# Mutating a nanobody against a Blautia HPr domain

The target is an HPr domain-containing protein from Blautia.

Target sequence: MCVQVCFKEVNEIVNFVNKVSEAPFQIDACYGSYMVDAKSIMGMMAIGAGKKVELKIYSDEGVGNLEQLIRTYAA

Starting nanobody, numbered sequentially along the chain: DVQLVESGGGLVQAGGSLRLSCAASGFTFSSHQMYWGRQAPGKGREWVSFIQGDGRAKAYASSVKGRFTISRDNAKNTLYLQMNNLKPEDTALYYCAKASLSDDELVISWGQGTQVTVSS

Here is the predicted structure of the unmutated complex.
């Protein structure tokens, strides 16, 4: 499952990473040719705010409790 | 070569304050976002704080927000962490870090760290 997100400022990245770190499935964040673990604060901060980022969500059973979080930052 | 050298650690009583410094060399400091992290005994590494290259954007882990302040002096190539109202749980090796995207990979450079010990 792939979705696009964008963060307005760095504290949104902090909130996002904290919430997705609780997910039982892998999530990757892609920007251009770069792919980082969406659960890694340093990786997500290296991409930075103000960028359109593609999330690759490795779940066959949907996103569960993360659905609203993903909609909040949907680009 | 990227070098990050932390200093300012020590022994301090609970409720006290310390200011950590990180001297940076081997890259254009002002164009890179910087981080503080820490590792307490028997625990994994924990992110502490983030600052953008121009110093405008800052972020903190919830455990230190309101007590710690990150700053930088780009003229001196130095990163700082002001730590106030220290608690025994803040005892850790504190290190600064630089992360950048290079080709297809995240590259992280770490300092050696400076020990902070908070006694009750």
């Amino acid at each position: 499952m792939c979705v696009q997100v964008c963060f307005k400022e760095v504290n949104e990245i902090v909130n996002f990473v904290n919430k997705v770190s609780e997910a039982p499935f892998q999530i990757d964040a892609c920007y251009g040719s770069y792919m980082v673990d969406a659960k890694s604060i340093m990786g997500m901060m290296a991409i930075g705010a103000g960028k359109k980022v593609e999330l690759k969500i490795y779940s066959d059973e949907g996103v569960g409790n993360l659905e609203q979080l993903i909609r909040t930052y949907a680009a | 070569d990227v070098q990050l050298v932390e200093s300012g650690g020590g022994l301090v009583q609970a409720g006290g304050s310390l200011r950590l410094s990180c001297a940076a060399s081997g890259f254009t400091f002002s164009s890179h976002q910087m981080y503080w992290g820490r590792q307490a005994p028997g625990k994994g590494r924990e992110w502490v704080s983030f600052i953008q290259g121009d110093g405008r954007a800052k972020a903190y882990a919830s455990s230190v927000k309101g007590r710690f302040t990150i700053s930088r002096d780009n003229a001196k190539n130095t990163l700082y962490l002001q730590m106030n109202n220290l608690k025994p749980e803040d005892t850790a090796l504190y290190y600064c870090a630089k992360a950048s995207l290079s080709d297809d990979e995240l590259v992280i450079s770490w300092g050696q760290g400076t020990q902070v010990t908070v006694s009750s």

All structures and binding outcomes here are computed, not measured.

## CDR3 and the target's Ser33, Tyr34 and Met42

D103E+I108L is expected to weaken binding. In the starting design, our baseline, binder Asp103 only grazes target Tyr34, while binder Ile108 rests on target Met42. Both mutations are conservative, yet the mutant cannot be placed reliably on the target. The contacts do not explain why, and neither mutation is kept.

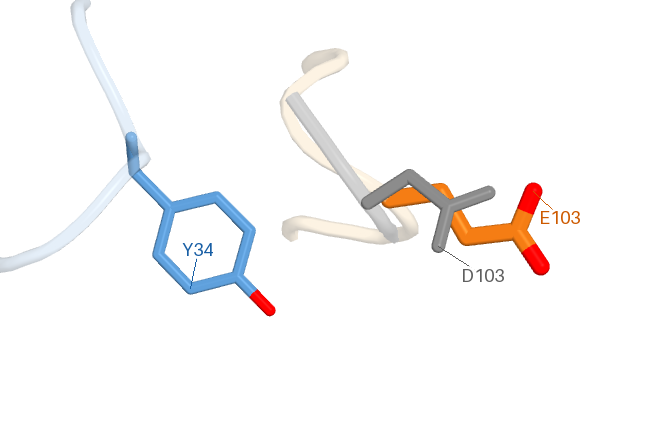
D103E near target Tyr34, with the old side chain in gray, the new one in orange and the target in blue. Each close-up shows one of several predicted models, with close polar atoms joined by dashes; the description keeps to bonds found in a majority of the models.

Against the target, D104L+L106Y is predicted to perform worse than the baseline. Binder Asp104 hydrogen-bonds to target Ser33, which a leucine side chain cannot do. Binder Leu106 lies against target Gly43, where a tyrosine ring may be too bulky. Either could explain the lack of a dependable pose, and both are dropped.

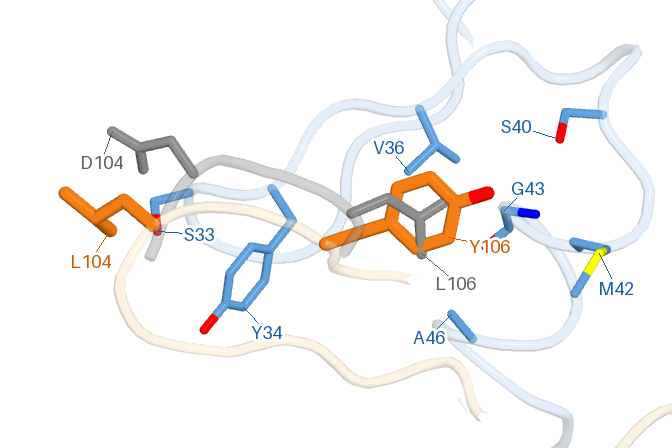
D104L and L106Y among target residues including Ser33, Val36 and Gly43.

## CDR1 and the backbone of target Met45

Q33S+G53D: no real change in predicted binding, so the baseline stays. Binder Gln33 hydrogen-bonds to the backbone of target Met45, whereas the shorter serine makes no lasting contact. Binder position 53 stays off the target as either glycine or aspartate. The Gln33 bond therefore looks dispensable, at least in this pairing.

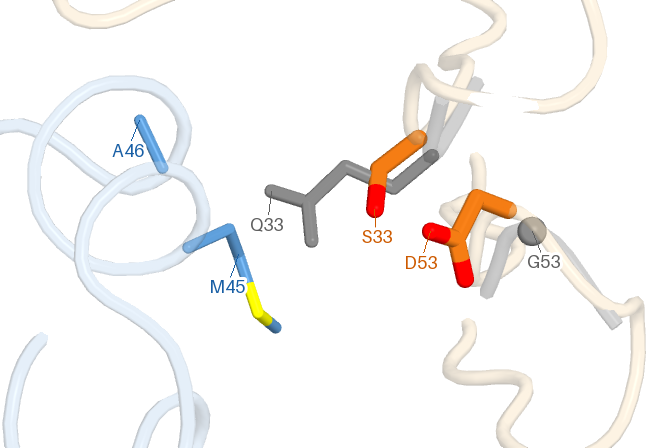
Q33S and G53D, shown with target Met45 and Ala46.

Relative to the baseline, H32D+Q33N gives a roughly equivalent binder in the model and is not adopted. Binder position 32 has no stable contact before or after. Binder Asn33, a methylene shorter than glutamine, only brushes target Met45, and binder Tyr35 loses its hydrogen bond to the backbone of target Met42. Neither polar contact appears decisive here.

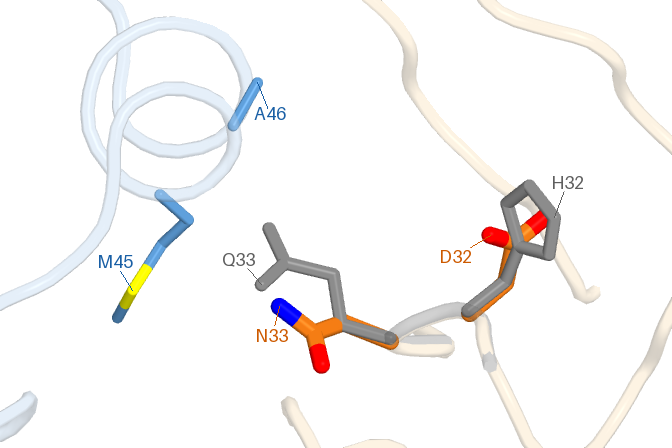
H32D and Q33N, shown with target Met45 and Ala46.

## CDR2 and CDR3 across the target helices

A57Q+D104E+I108V is expected to improve binding, and it becomes the baseline. Binder Ala57 simply touches target Val10, but glutamine also reaches target Glu9 and hydrogen-bonds to the Val10 backbone. Binder Glu104 stays against target Ser33 without the hydrogen bond that aspartate makes. Binder Val108 keeps the contact with target Met42, which binder Leu106 now touches too. The longer reach and amide of Gln57 are a plausible source of the gain, though the three mutations cannot be separated.

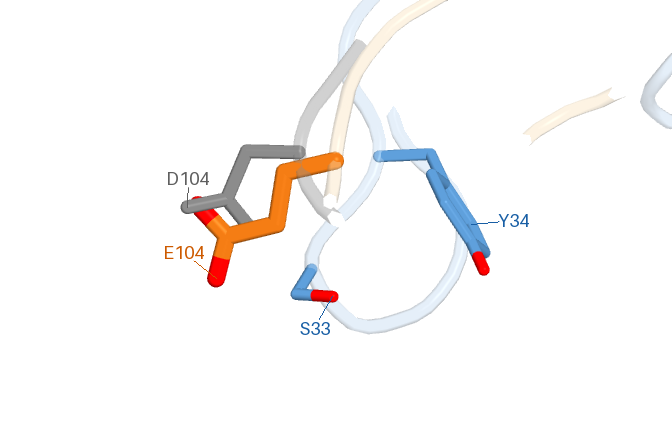
D104E beside target Ser33 and Tyr34.

The A97P+L101V mutant performs worse than the new baseline in the prediction. Binder Pro97 sits more firmly on target Met42 than alanine does, and binder Glu104 gains a hydrogen bond to target Ser33. However, binder Leu101 spans target Tyr34, Ala46 and Ile47, and valine reaches only Tyr34. Binder Leu106 also leaves target Gly43. Losing that hydrophobic bridge from strand to helix probably outweighs the gains, and the pair is discarded.

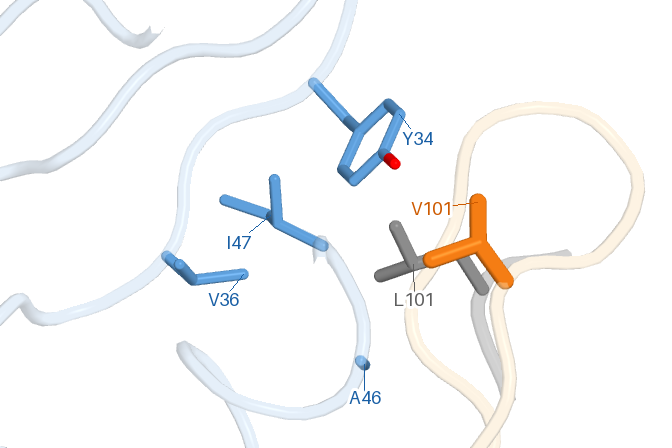
L101V with target Tyr34, Val36, Ala46 and Ile47.

L101R+L106V: a worse predicted binder, also discarded. Binder Arg101 retains target Tyr34 and Ala46 and adds a hydrogen bond to the Ala46 backbone, but gives up target Ile47. Binder position 106 shifts from target Met42 and Gly43 to Ala46, and binder Tyr35 loses its bond to the target backbone. A charged group may suit this greasy patch poorly, although either mutation could be responsible.

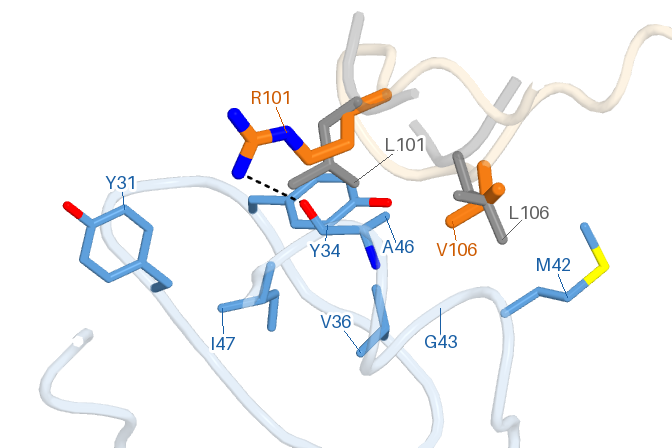
L101R and L106V among target residues including Tyr34, Met42, Gly43, Ala46 and Ile47.

Relative to the baseline, Q33N+Q52S+Q57I makes the nanobody a poorer binder by computation. Binder Ile57 still touches target Val10 but loses the backbone hydrogen bond and the contact with target Glu9. Binder Ser52 lacks glutamine's faint touch on Val10, and binder Asn33 again forms no bond to target Met45. Further off, binder Tyr35 loses its hydrogen bond and binder Leu101 leaves target Ile47. Since Q33N is tolerated alongside H32D, suspicion falls on the CDR2 mutations. None is kept.

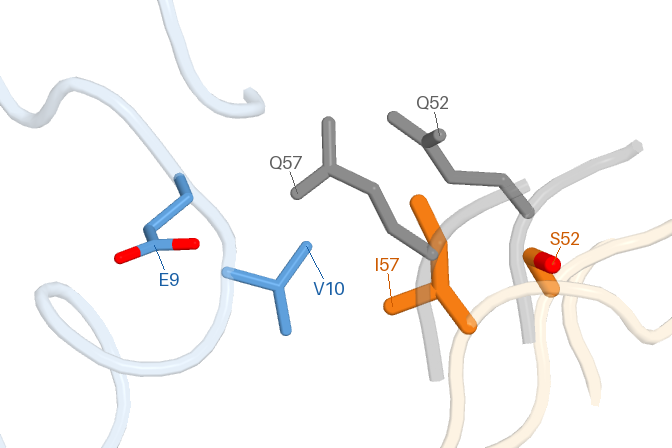
Q52S and Q57I near target Glu9 and Val10.

## The hydrophobic face around target Val10, Gly43 and Met45

F50G+L106T is expected to weaken binding greatly, and no reliable pose emerges. In the baseline, the ring of binder Phe50 lies across target Val10 and Met45, linking two helices, and glycine removes it entirely. Threonine meanwhile puts a hydroxyl where binder Leu106 covers target Met42 and Gly43. Both probably cost buried nonpolar surface, and the baseline stands.

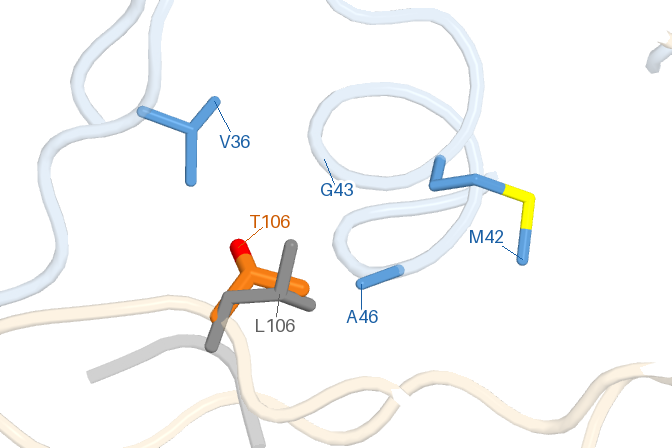
L106T with target Val36, Met42, Gly43 and Ala46.

Against the target, F50E+E104Y is modelled to perform far worse than the baseline and is dropped. It has no trustworthy pose, so we can only reason from the old contacts. Glutamate at binder position 50 would bring a charge between target Val10 and Met45, neither of which can compensate for stripping away its water. The tyrosine replacing binder Glu104 beside target Ser33 may contribute too.

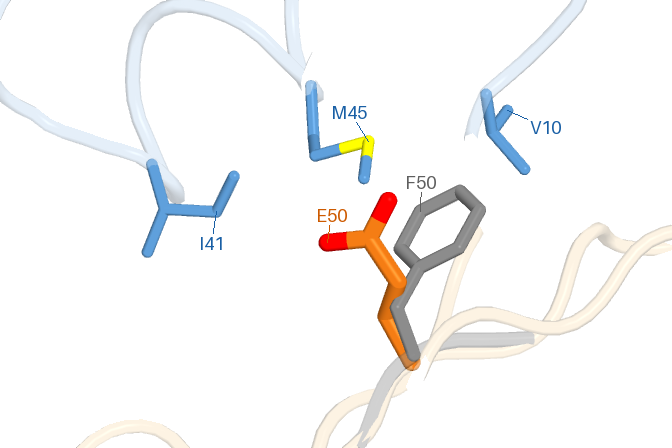
F50E laid onto the baseline pose, with target Val10, Ile41 and Met45.

Y35F+Q57P: a worse binder in the prediction, so it is set aside. Binder Phe35 keeps the ring contacts with target Met42 and Met45 but has no hydroxyl for the Met42 backbone. Binder Pro57 keeps target Val10 while losing the hydrogen bond there and the contact with target Glu9. New packing of binder Gln33 on target Met45 evidently does not compensate. Either lost bond, or proline's constraint on CDR2, could matter.

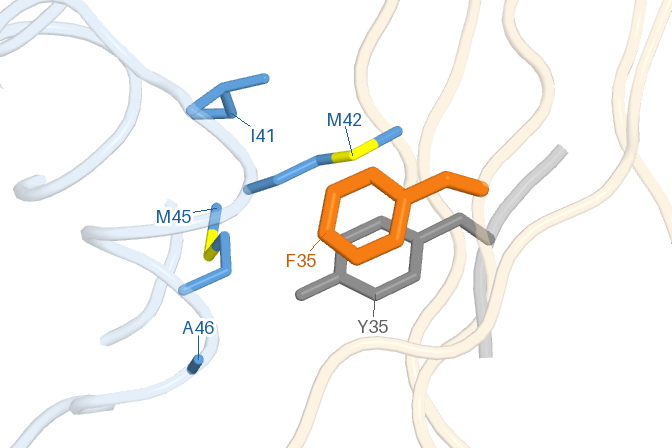
Y35F with target Ile41, Met42, Met45 and Ala46.

Compared with the baseline, Q33I+L106N gives a far poorer predicted binder with no settled position on the target, and is rejected. Isoleucine cannot reproduce the hydrogen bond from binder Gln33 to target Met45, though earlier mutants lose that bond at little cost. The likelier problem is a polar amide replacing binder Leu106 over target Met42 and Gly43, but the branched isoleucine may also fit badly.

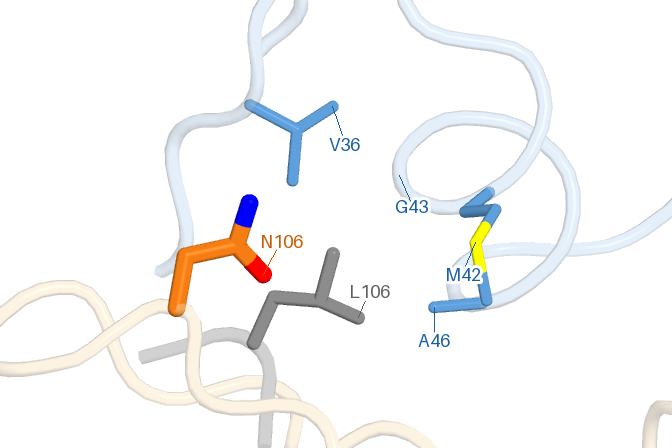
L106N with target Val36, Met42, Gly43 and Ala46.

S102M+L106N is expected to weaken binding sharply, leaving the baseline in place. Binder Ser102 only skims target Tyr34, and without a credible pose, methionine's effect is unknown. Two large losses now share L106N, which strengthens the inference that binder position 106 needs a nonpolar side chain.

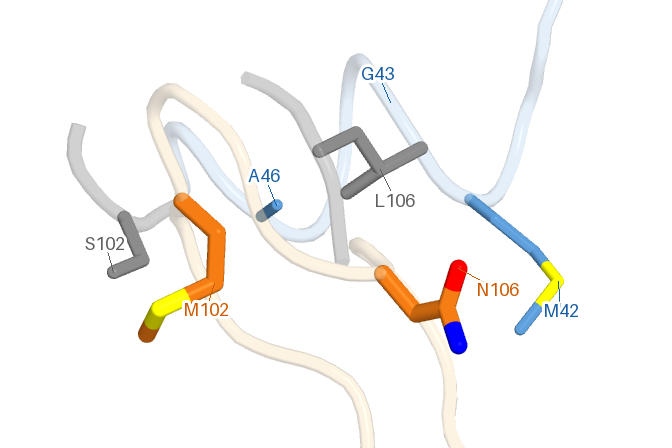
S102M and L106N laid onto the baseline pose, with target Met42, Gly43 and Ala46.

## CDR2 and the rim of the interface

The K58T+V108M mutant is computed to perform worse than the baseline and is not retained. Binder position 58 grazes target Val10 and Asn11 as either lysine or threonine, and binder Met108 meets target Met42 just as valine does. The contacts do not explain the loss, although a long, flexible methionine may cost more to hold in place.

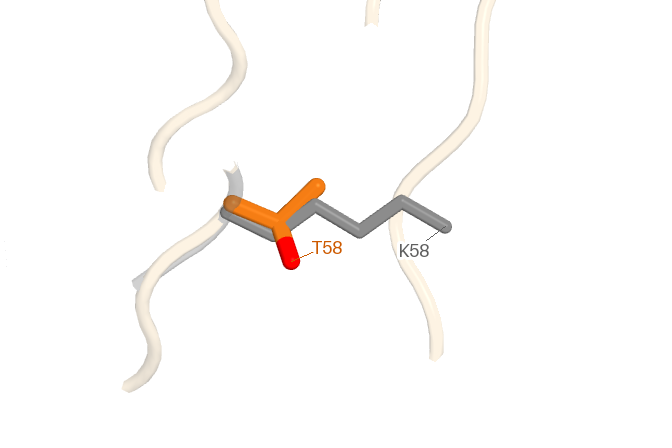
K58T, with no target residue near enough to be drawn.

R56S+E105S: a better predicted binder, and the new baseline. Binder position 56 makes no persistent contact as arginine or serine, and binder position 105 only brushes target Tyr34 either way. The contacts offer no reason for the gain. Trading two long, charged side chains for serines might alter loop shape or electrostatics, but that is conjecture.

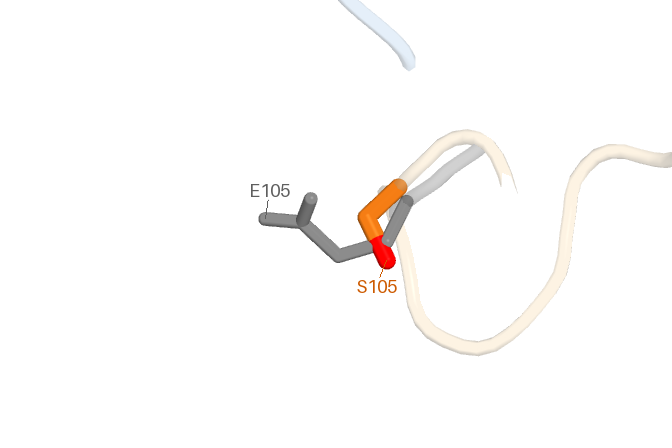
E105S, with no target residue close enough to appear.

Relative to that baseline, F50R+A59R makes a far poorer binder in the model, with no convincing pose, and is dropped. One arginine replaces binder Phe50 on target Val10 and Met45. The other replaces the small binder Ala59, which lightly touches target Val10, Asn11, Val14 and Met45. Two bulky cations probably fit this mostly nonpolar surface badly. Glycine, glutamate and arginine at position 50 all accompany large losses, though always with a second mutation.

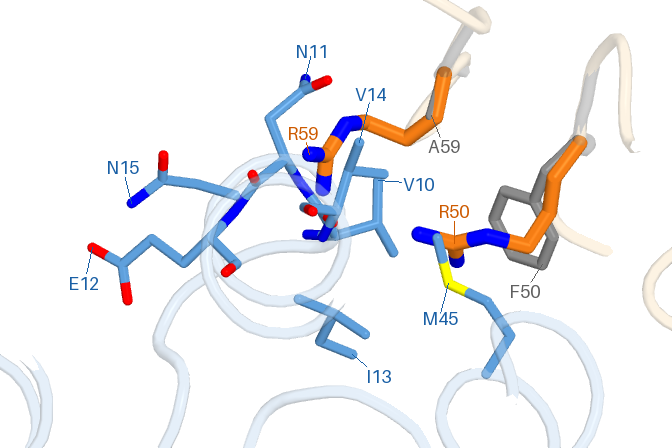
F50R and A59R laid onto the baseline pose, with target residues including Val10, Asn11, Val14 and Met45.

## CDR3 and CDR1 along the target strand and neighboring helix

L106V+V107H is expected to improve binding, and both mutations join the baseline. Binder Val106 keeps target Gly43 and trades target Met42 for Val36 on the strand. Binder Glu104 leaves target Ser33 and forms a backbone-to-backbone hydrogen bond with target Met35. Binder position 107 has no regular contact before or after, so the gain may reflect CDR3 settling against the strand. L106V also appears in the weaker L101R mutant, where it touches target Ala46 instead, suggesting that its effect depends on the rest of the loop.

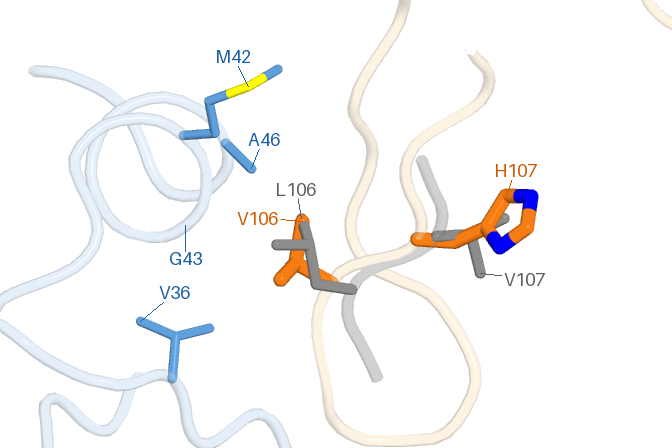
L106V and V107H with target Val36, Met42, Gly43 and Ala46.

Against the target, Q33P+Y35I+S100G is predicted to perform far worse than the baseline, and is discarded. Proline removes the hydrogen bond from binder Gln33 to target Met45, and isoleucine removes the ring that binder Tyr35 lays on target Met42 and Met45. Binder Ser100 has only a glancing contact with target Ala46, but glycine could loosen CDR3. Lost aromatic packing and altered loop geometry are both plausible causes, with no reliable pose to distinguish them.

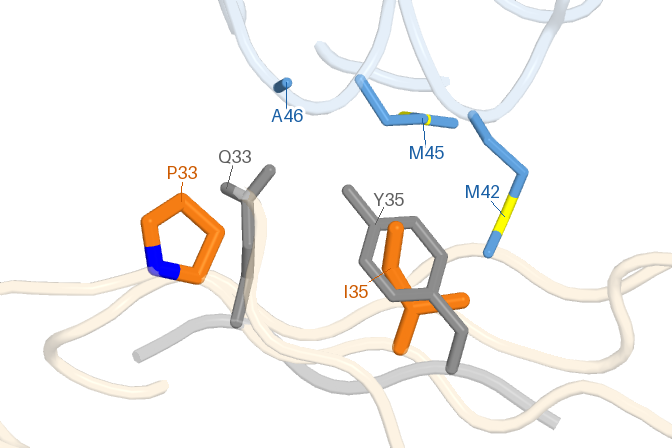
Q33P and Y35I with target Met42, Met45 and Ala46.

## The whole interface

The best design carries R56S+A57Q+D104E+E105S+L106V+V107H+I108V. It is predicted to bind far better than the starting nanobody, with moderate confidence in the modelled interface.

Final sequence: DVQLVESGGGLVQAGGSLRLSCAASGFTFSSHQMYWGRQAPGKGREWVSFIQGDGSQKAYASSVKGRFTISRDNAKNTLYLQMNNLKPEDTALYYCAKASLSDESVHVSWGQGTQVTVSS

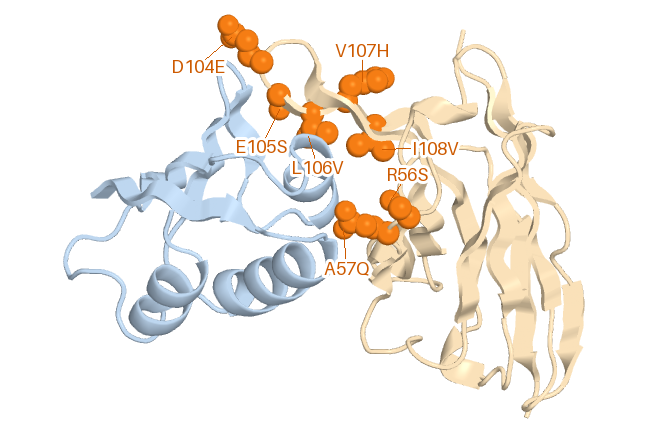
The final complex, with the target in pale blue, the binder in pale orange and side chains that differ from the start as orange spheres.

The predictions favor a binder that covers the target's two helices with aromatic and aliphatic side chains. Binder Phe50 bridges target Val10 and Met45, with the small binder Ala59 also on Val10. Binder Tyr35 covers target Met42 and Met45, and its hydrogen bond is absent from the final model, so the ring may matter more than the hydroxyl. In the binder's framework, never mutated here, Trp47 meets target Val14, Ile41 and Met45, and Trp110 meets target Met42.

In CDR3, they favor leucine at 101 to span target Tyr34, Ala46 and Ile47, a compact aliphatic residue at 106 over target Val36 and Gly43, and valine at 108 on target Met42. The final hydrogen bonds all go to the target's backbone: binder Gln57 to Val10, the main chain of binder Glu104 to Met35, and the apparently more expendable binder Gln33 to Met45.

The predictions argue against charge or glycine at binder position 50, polar or aromatic residues at 106, shorter or charged residues at 101, and giving up the amide at 57. Every mutant combines mutations, so each of these preferences remains an inference.